The target was inorganic pyrophosphatase from Chlamydia trachomatis serovar L2.

Its sequence: MSKTPLSIAHPWHGPVLTRDDYESLCCYIEITPADSVKFELDKETGILKVDRPQKFSNFCPCLYGLLPKTYCGDLSGEYSGQQSNRENIKGDGDPLDICVLTEKNITQGNILLQARPIGGIRILDSEEADDKIIAVLEDDLVYGNIEDISECPGTVLDMIQHYFLTYKATPESLIQAKPAKIEIVGLYGKKEAQKVIRLAHEDYCNLFM

The starting minibinder: SNHEGKATLEELRQMLKNFRAARAYFTKKYQEALADGKATDMFKEMLKQTLENIAQFIAWLEAAIAEREAE

In silico complex, binder last:
Amino acid sequence: MSKTPLSIAHPWHGPVLTRDDYESLCCYIEITPADSVKFELDKETGILKVDRPQKFSNFCPCLYGLLPKTYCGDLSGEYSGQQSNRENIKGDGDPLDICVLTEKNITQGNILLQARPIGGIRILDSEEADDKIIAVLEDDLVYGNIEDISECPGTVLDMIQHYFLTYKATPESLIQAKPAKIEIVGLYGKKEAQKVIRLAHEDYCNLFM
Amino acid sequence: SNHEGKATLEELRQMLKNFRAARAYFTKKYQEALADGKATDMFKEMLKQTLENIAQFIAWLEAAIAEREAE
């Protein structure tokens, strides 16, 4: 009998990020709007794990996860600082975050999907770059014709921004540490998002390759 | 101090103020969505869930503030 494989594909390191020069992206989804528990990828094992707390969590108004083969390091931090007119901005040392818009009621995390970037949110979290890329699910019936964040419904973007301004305000985070200083510097469109993704992929290659 | 590394009472009050403002804003957006014949069911549900989440945080903040004020 053939040998059973001893490993599983690592969602951060294994998938191909893009095959069409960042016109579409492979996205790994950690959290859906149906989740009442915060999940995150364990970077060592590649397995999705529970991230405390357990009493309640913020409602996430999108599919939320990470872009495979990205890393927010020195290039990402320096670029964020330049675009924000700030000095000494570092990358946060995590994969680049992705928010995927869809009209579909997807209730299962730990999945891969294809999405088209339309823009992003430039966020500084305690002097670290913490950008959120905004993308639309490929061929989505409601969002599938949006090419740039300027075409996106404003209320959807407001719910997403509210989530990121508040998601660290859970009872556990307030008990364990001072609230982080989170600043939304601004929104940006598709071309800027593609630049941010390219830099995060370059940071990944510099670290792991 | 006993609040080093935790949110202060003033920070909790500011957060409560911010969540109450968010409640007012998204309540208006939810009412507009209910009246809009083109708003999808998913969009209305997302607003409803956002408001329910805000309500939970407001209740928690009110209790936390009351507890701190009794200290």

Every structure and outcome you will meet here was computed, and none has been tested at the bench.

Let's begin with T50H/W60L, which left predicted binding about where it was. Both swaps sat on the binder's second helix. Threonine 50 had touched the target's M159, and histidine also reached F59 and hydrogen bonded to H162. At position 60, leucine kept the tryptophan's target partners, F56, P171 and L174. Elsewhere, binder N53 lost a hydrogen bond to the target backbone, so gains and losses may have cancelled. The starting design remained the reference, by which I mean the best design so far and the parent of the next variant.

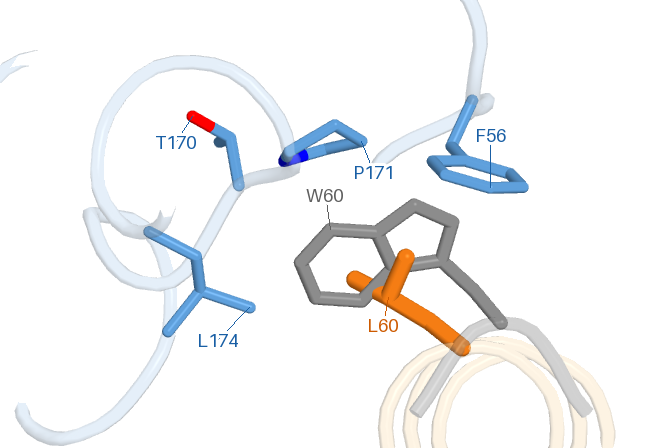
W60L, with the old side chain in gray, the new one in orange, and target residues F56, T170, P171 and L174 in blue. In every panel, a dashed line is a polar contact in that particular model; only those that persist from model to model count as bonds in the text.

With F26Y/T50W, predicted binding was far weaker. On the first helix, F26 had rested against the target's D158, M159 and H162. Tyrosine hydrogen bonded to the backbone there but kept only the packing against M159. Tryptophan 50 spread across the target's F59, P61, M159, H162 and Y163. Enlarging two side chains aimed at the same patch may have crowded it, though I can't divide the blame between them.

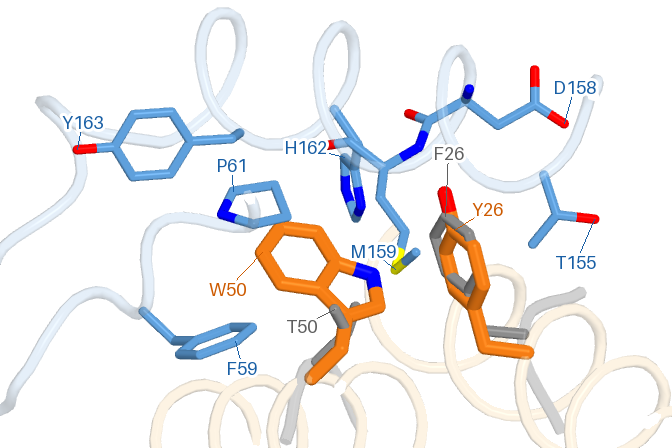
F26Y/T50W among target residues F59, P61, D158, M159, H162 and Y163.

The single swap M42Y came out ahead in the prediction. Near the start of the second helix, methionine had touched the target's N105, whereas tyrosine lay against E103 in the same loop. The binder's T40 also picked up packing and a hydrogen bond with E103. Plausibly the flat, rigid ring gave that glutamate a better surface to lean on than a flexible methionine had. This variant became the reference.

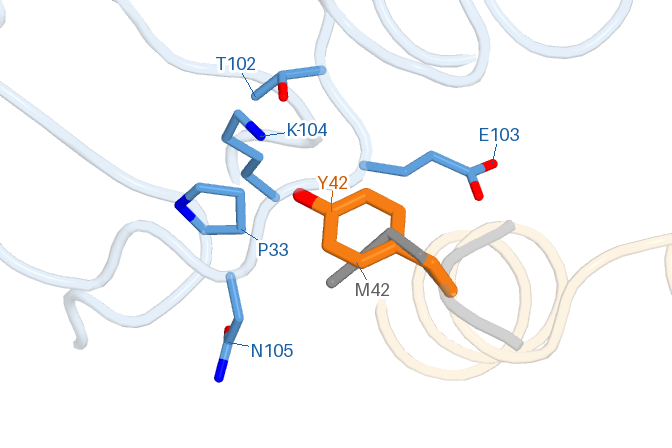
M42Y beside target P33 and the loop from T102 to N105.

On that background, T50V/N53Y was predicted to stabilize the complex. Valine, much like threonine with a methyl in place of the hydroxyl, kept the target's M159 and added F59, and a nonpolar side chain seemed well suited to those greasy neighbors. At position 53, tyrosine gave up asparagine's hydrogen bonds to the target backbone and lay along F56, S57 and N58. The gain belonged to the pair, and both swaps went into the reference.

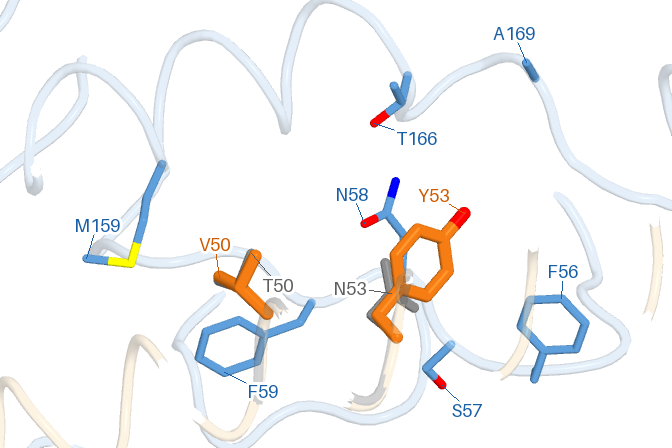
T50V/N53Y with target residues F56 to F59 and M159.

Next came K6A/A64Y, and predicted binding was slightly stronger. In the binder's opening loop, alanine 6 still touched the target's I175 and gained a backbone hydrogen bond to K178. Near the binder's other end, position 64 had made no lasting contact, but as tyrosine it too reached I175. Either covering that isoleucine or removing a positive charge near the target's lysine could have helped. Both swaps were carried forward.

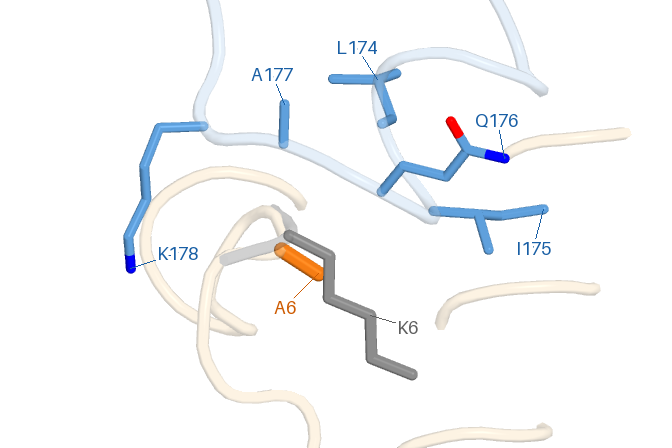
K6A next to the target stretch from L174 to K178.

G5N/Y53N came out level with this new reference in the prediction. Asparagine 5 kept glycine's backbone hydrogen bond to the target's K178 and added one to A177. Back at position 53, asparagine bonded to the backbone of target S57 and touched N58 and F59. That hinted that the tyrosine was dispensable, although the loop swap could have hidden a cost.

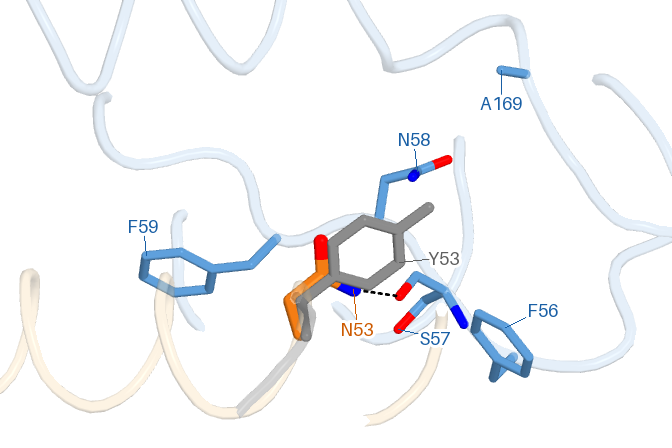
Y53N facing target residues F56 to F59 and A169.

F57D/W60N was predicted to destabilize the complex. Between them, these rings on the second helix had covered the target's F56, A169, P171, L174 and I175. Aspartate merely grazed N58 and P171, and asparagine held on to P171 alone. My reading is that short polar side chains left a hydrophobic patch poorly covered, while bringing in a charge with no obvious partner.

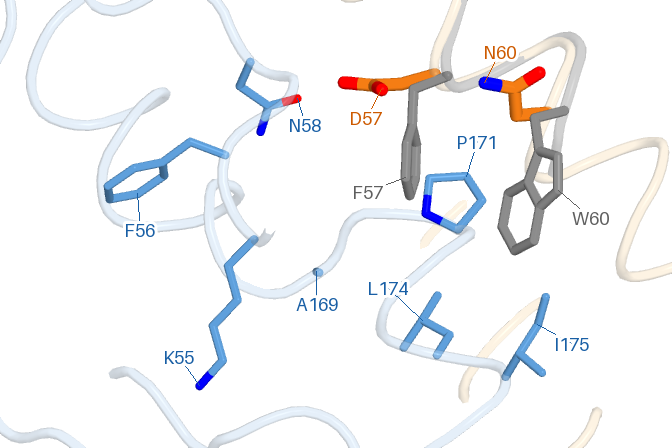
F57D/W60N with target residues F56, N58, A169, P171, L174 and I175.

What about W60F on its own? Predicted binding was essentially unchanged. Phenylalanine stayed against the target's F56 and P171 but no longer reached L174 or I175. Other binder residues also covered those two, which may be why a smaller hydrophobic ring sufficed. The reference kept its tryptophan.

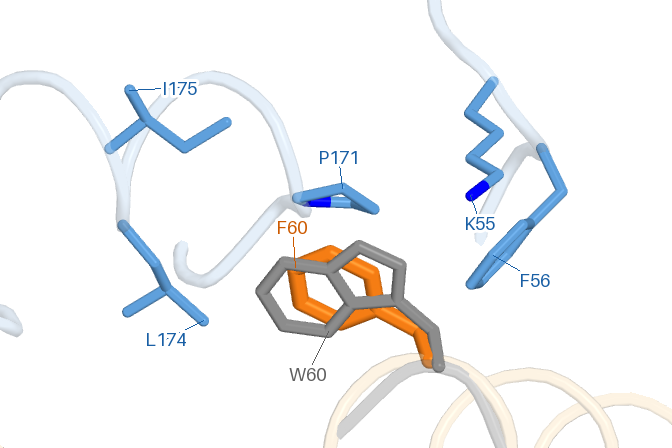
W60F near target residues F56, P171, L174 and I175.

The variant Y25H/F57L fell behind in the prediction. On the first helix, histidine preserved tyrosine's hydrogen bond to the target's D158 but lost the packing against it. Leucine 57 kept target F56 and traded A169 and L174 for P171. The binder's opening loop also shed backbone hydrogen bonds. Position 57 had again lost its ring in a weaker variant, suggesting that the ring mattered, but again a second swap clouded the picture.

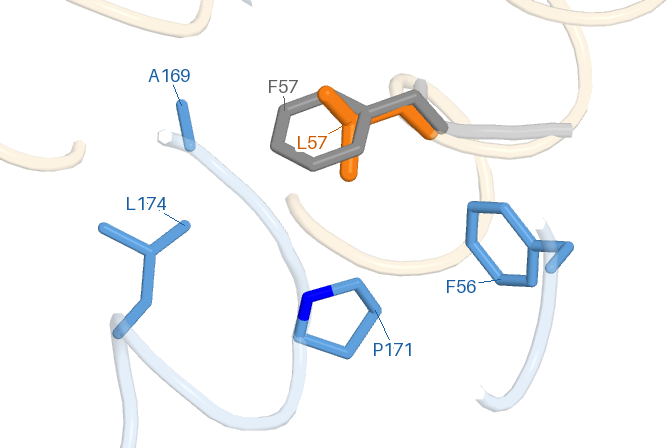
F57L with target residues F56, A169, P171 and L174.

F19E/Y42H made no real difference to predicted binding. On the first helix, phenylalanine 19 had touched the target's T166, and glutamate instead hydrogen bonded to H162. Histidine 42 stayed against target E103 and bonded to the backbone of T102, while binder T40 let go of E103. The new polar contacts may have paid for what was lost, and neither swap was kept.

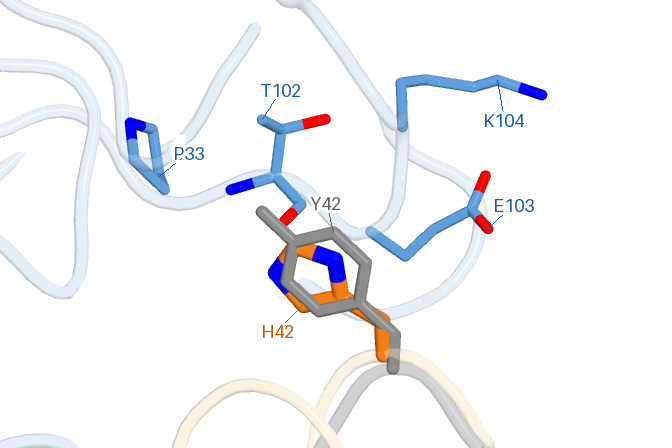
Y42H beside target residues P33, T102, E103 and K104.

For Q56F, the prediction was a tie with the reference. The binder's residue 56, on the second helix, happened to face the target's own F56, and touched it as either glutamine or phenylalanine. With the new ring in place, however, binder residues Y53, F57 and W60 all lost that partner. Apparently the ring displaced existing packing more than it added any.

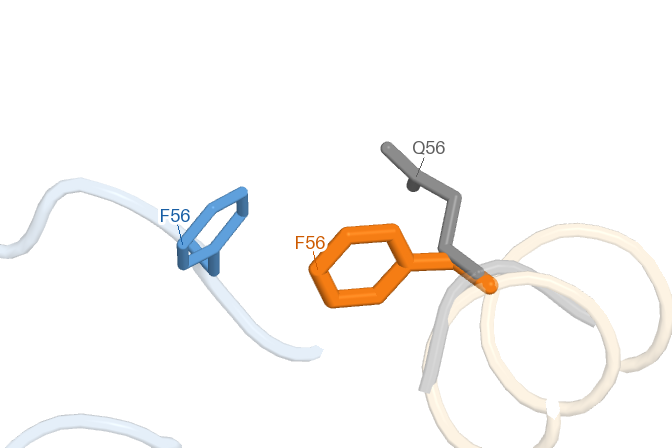
The binder's Q56F opposite the target's F56.

V50Y/Y53N was predicted neither to stabilize nor to destabilize the complex appreciably. Tyrosine 50 extended beyond valine's target partners, F59 and M159, to P61, H162 and Y163, hydrogen bonding to H162 and the backbone of Y163. Asparagine 53 bonded to the backbone of target F59, while the binder's A6 and A7 lost contacts. Notice that a large ring could be accommodated at position 50, so bulk there was probably not the whole story behind F26Y/T50W.

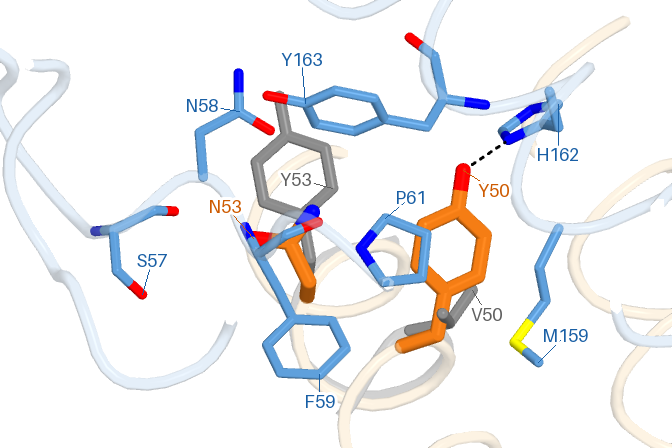
V50Y/Y53N among target residues S57 to F59, P61, M159, H162 and Y163.

With Q56E, predicted binding held steady. Glutamine had lain against the target's F56, and glutamate only brushed it. Elsewhere, binder E11 formed a salt bridge with target K178. Since an amide, a ring and an acid all fared alike, the binder's position 56 seemed to contribute little.

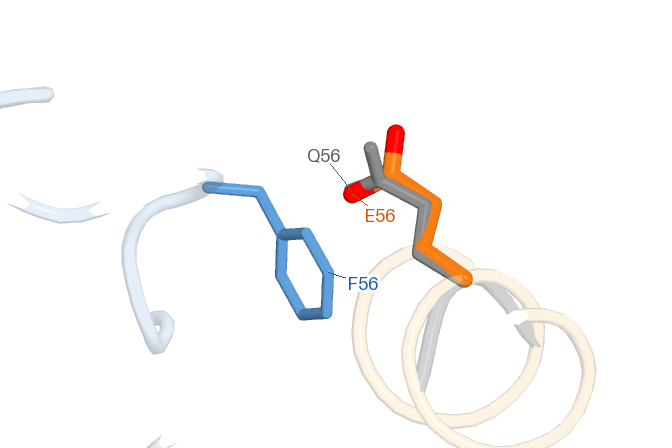
The binder's Q56E alongside target F56.

E11I, early in the first helix, came out even in the prediction. Isoleucine touched the target's P179 just as glutamate had, while the binder's neighboring loop lost backbone hydrogen bonds to target A177 and K178. A more hydrophobic side chain by that proline brought no evident advantage, and the reference stayed as it was.

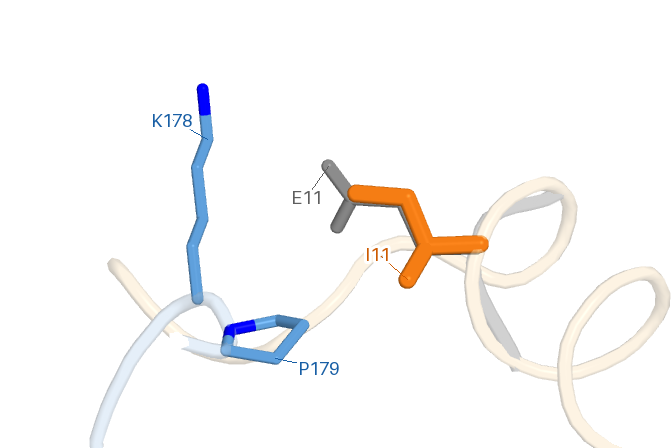
E11I near target residues K178 and P179.

Predicted binding was weaker for M15W/L47F. From the first helix, methionine 15 had nestled among the target's A169, L174 and P179, but tryptophan retained only A169, and the binder's opening loop lost hydrogen bonds. On the second helix, phenylalanine 47 kept leucine's target partners, T155 and M159. I suspect the rigid indole could not follow the contour that methionine had, though extra bulk at 47 may also have cost something.

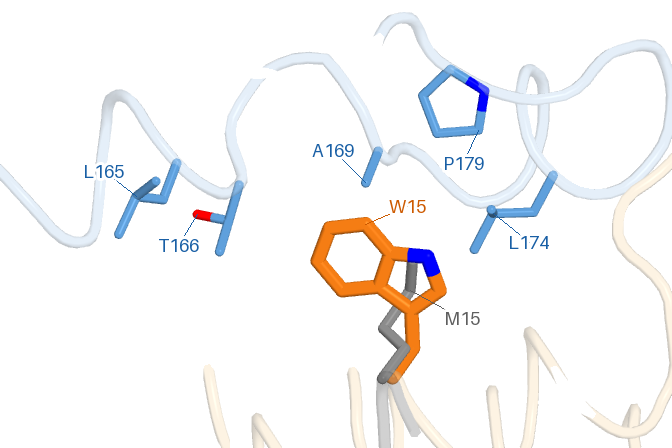
M15W with target residues L165, T166, A169, L174 and P179.

The pair F43Y/Q49W, both on the second helix, came out behind in the prediction. Tyrosine 43 touched the same target residues as phenylalanine, T155, V156 and M159, and tryptophan 49 met target F59 as glutamine had. Those contacts don't explain the result. A hydroxyl in a largely nonpolar spot was one possible cause, and the contacts lost by the binder's distant A6 and A7 were another.

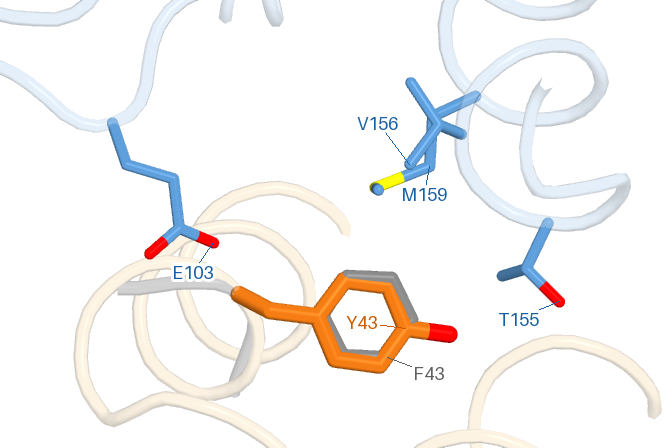
F43Y among target residues E103, T155, V156 and M159.

A7F/Y64L was predicted to destabilize the complex. In the opening loop, alanine 7 had made backbone hydrogen bonds to the target's L174 and A177. Phenylalanine lay against L174, K178 and P179 without those bonds. Leucine 64 lost the tyrosine's contact with target I175 and scarcely reached L174, and binder A6 came away from I175 too. A bulkier loop residue, a shorter reach from the helix, or both may have loosened this end of the interface.

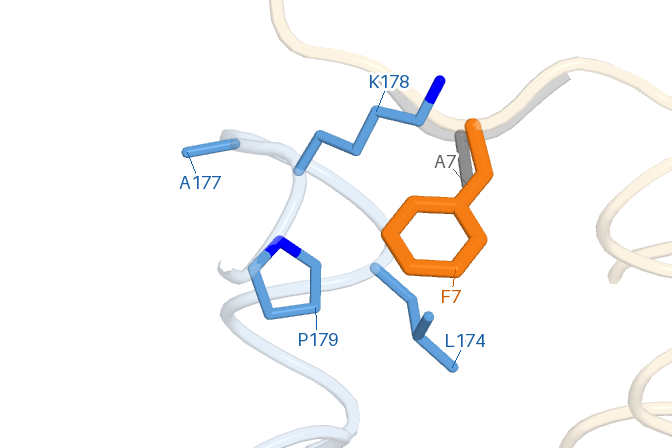
A7F beside target residues L174, A177, K178 and P179.

So the best design overall was the reference carrying K6A/M42Y/T50V/N53Y/A64Y. Its predicted binding was far stronger than that of the start, and its interface was modelled with confidence.

Its sequence: SNHEGAATLEELRQMLKNFRAARAYFTKKYQEALADGKATDYFKEMLKQVLEYIAQFIAWLEAYIAEREAE

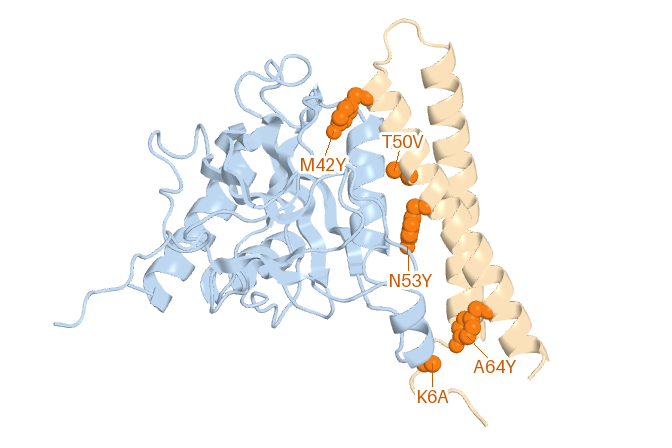
The whole final complex, with the target in pale blue, the binder in pale orange, and side chains that differ from the start as orange spheres.

What, then, did this target want from a binder? The predictions favored a broad hydrophobic face. At its center, binder F26, F43, M46, L47 and V50 gathered around the target's M159, with binder Y25 hydrogen bonding to target D158 alongside. A small nonpolar residue at 50 was part of a winning pair with tyrosine at 53, although histidine or tyrosine at 50 and asparagine at 53 were tolerated in other combinations. Over the target's F56, P171 and L174, the favored designs kept phenylalanine at 57 and a sizeable hydrophobic residue at 60, which did not have to be tryptophan.

At the edges, the predictions favored a ring at 42 against the target's E103, the only gain traced to a single swap. Along the target's L174 to P179, they favored alanines at binder positions 6 and 7 with their backbone hydrogen bonds intact, a flexible methionine at 15, and a tyrosine at 64 long enough to reach target I175. Binder positions 11 and 56 were forgiving.

As for what to avoid, the evidence came from paired swaps, so hold it loosely for any one position. The predictions went against short polar residues at 57 and 60 together, smaller side chains at 25 and 57 together, and added bulk or hydroxyls where the fit already looked close, as at 7, 15, 26 and 43. They also gave little reason to chase extra contacts for their own sake, because a side chain that touched more of the target often came with losses somewhere else.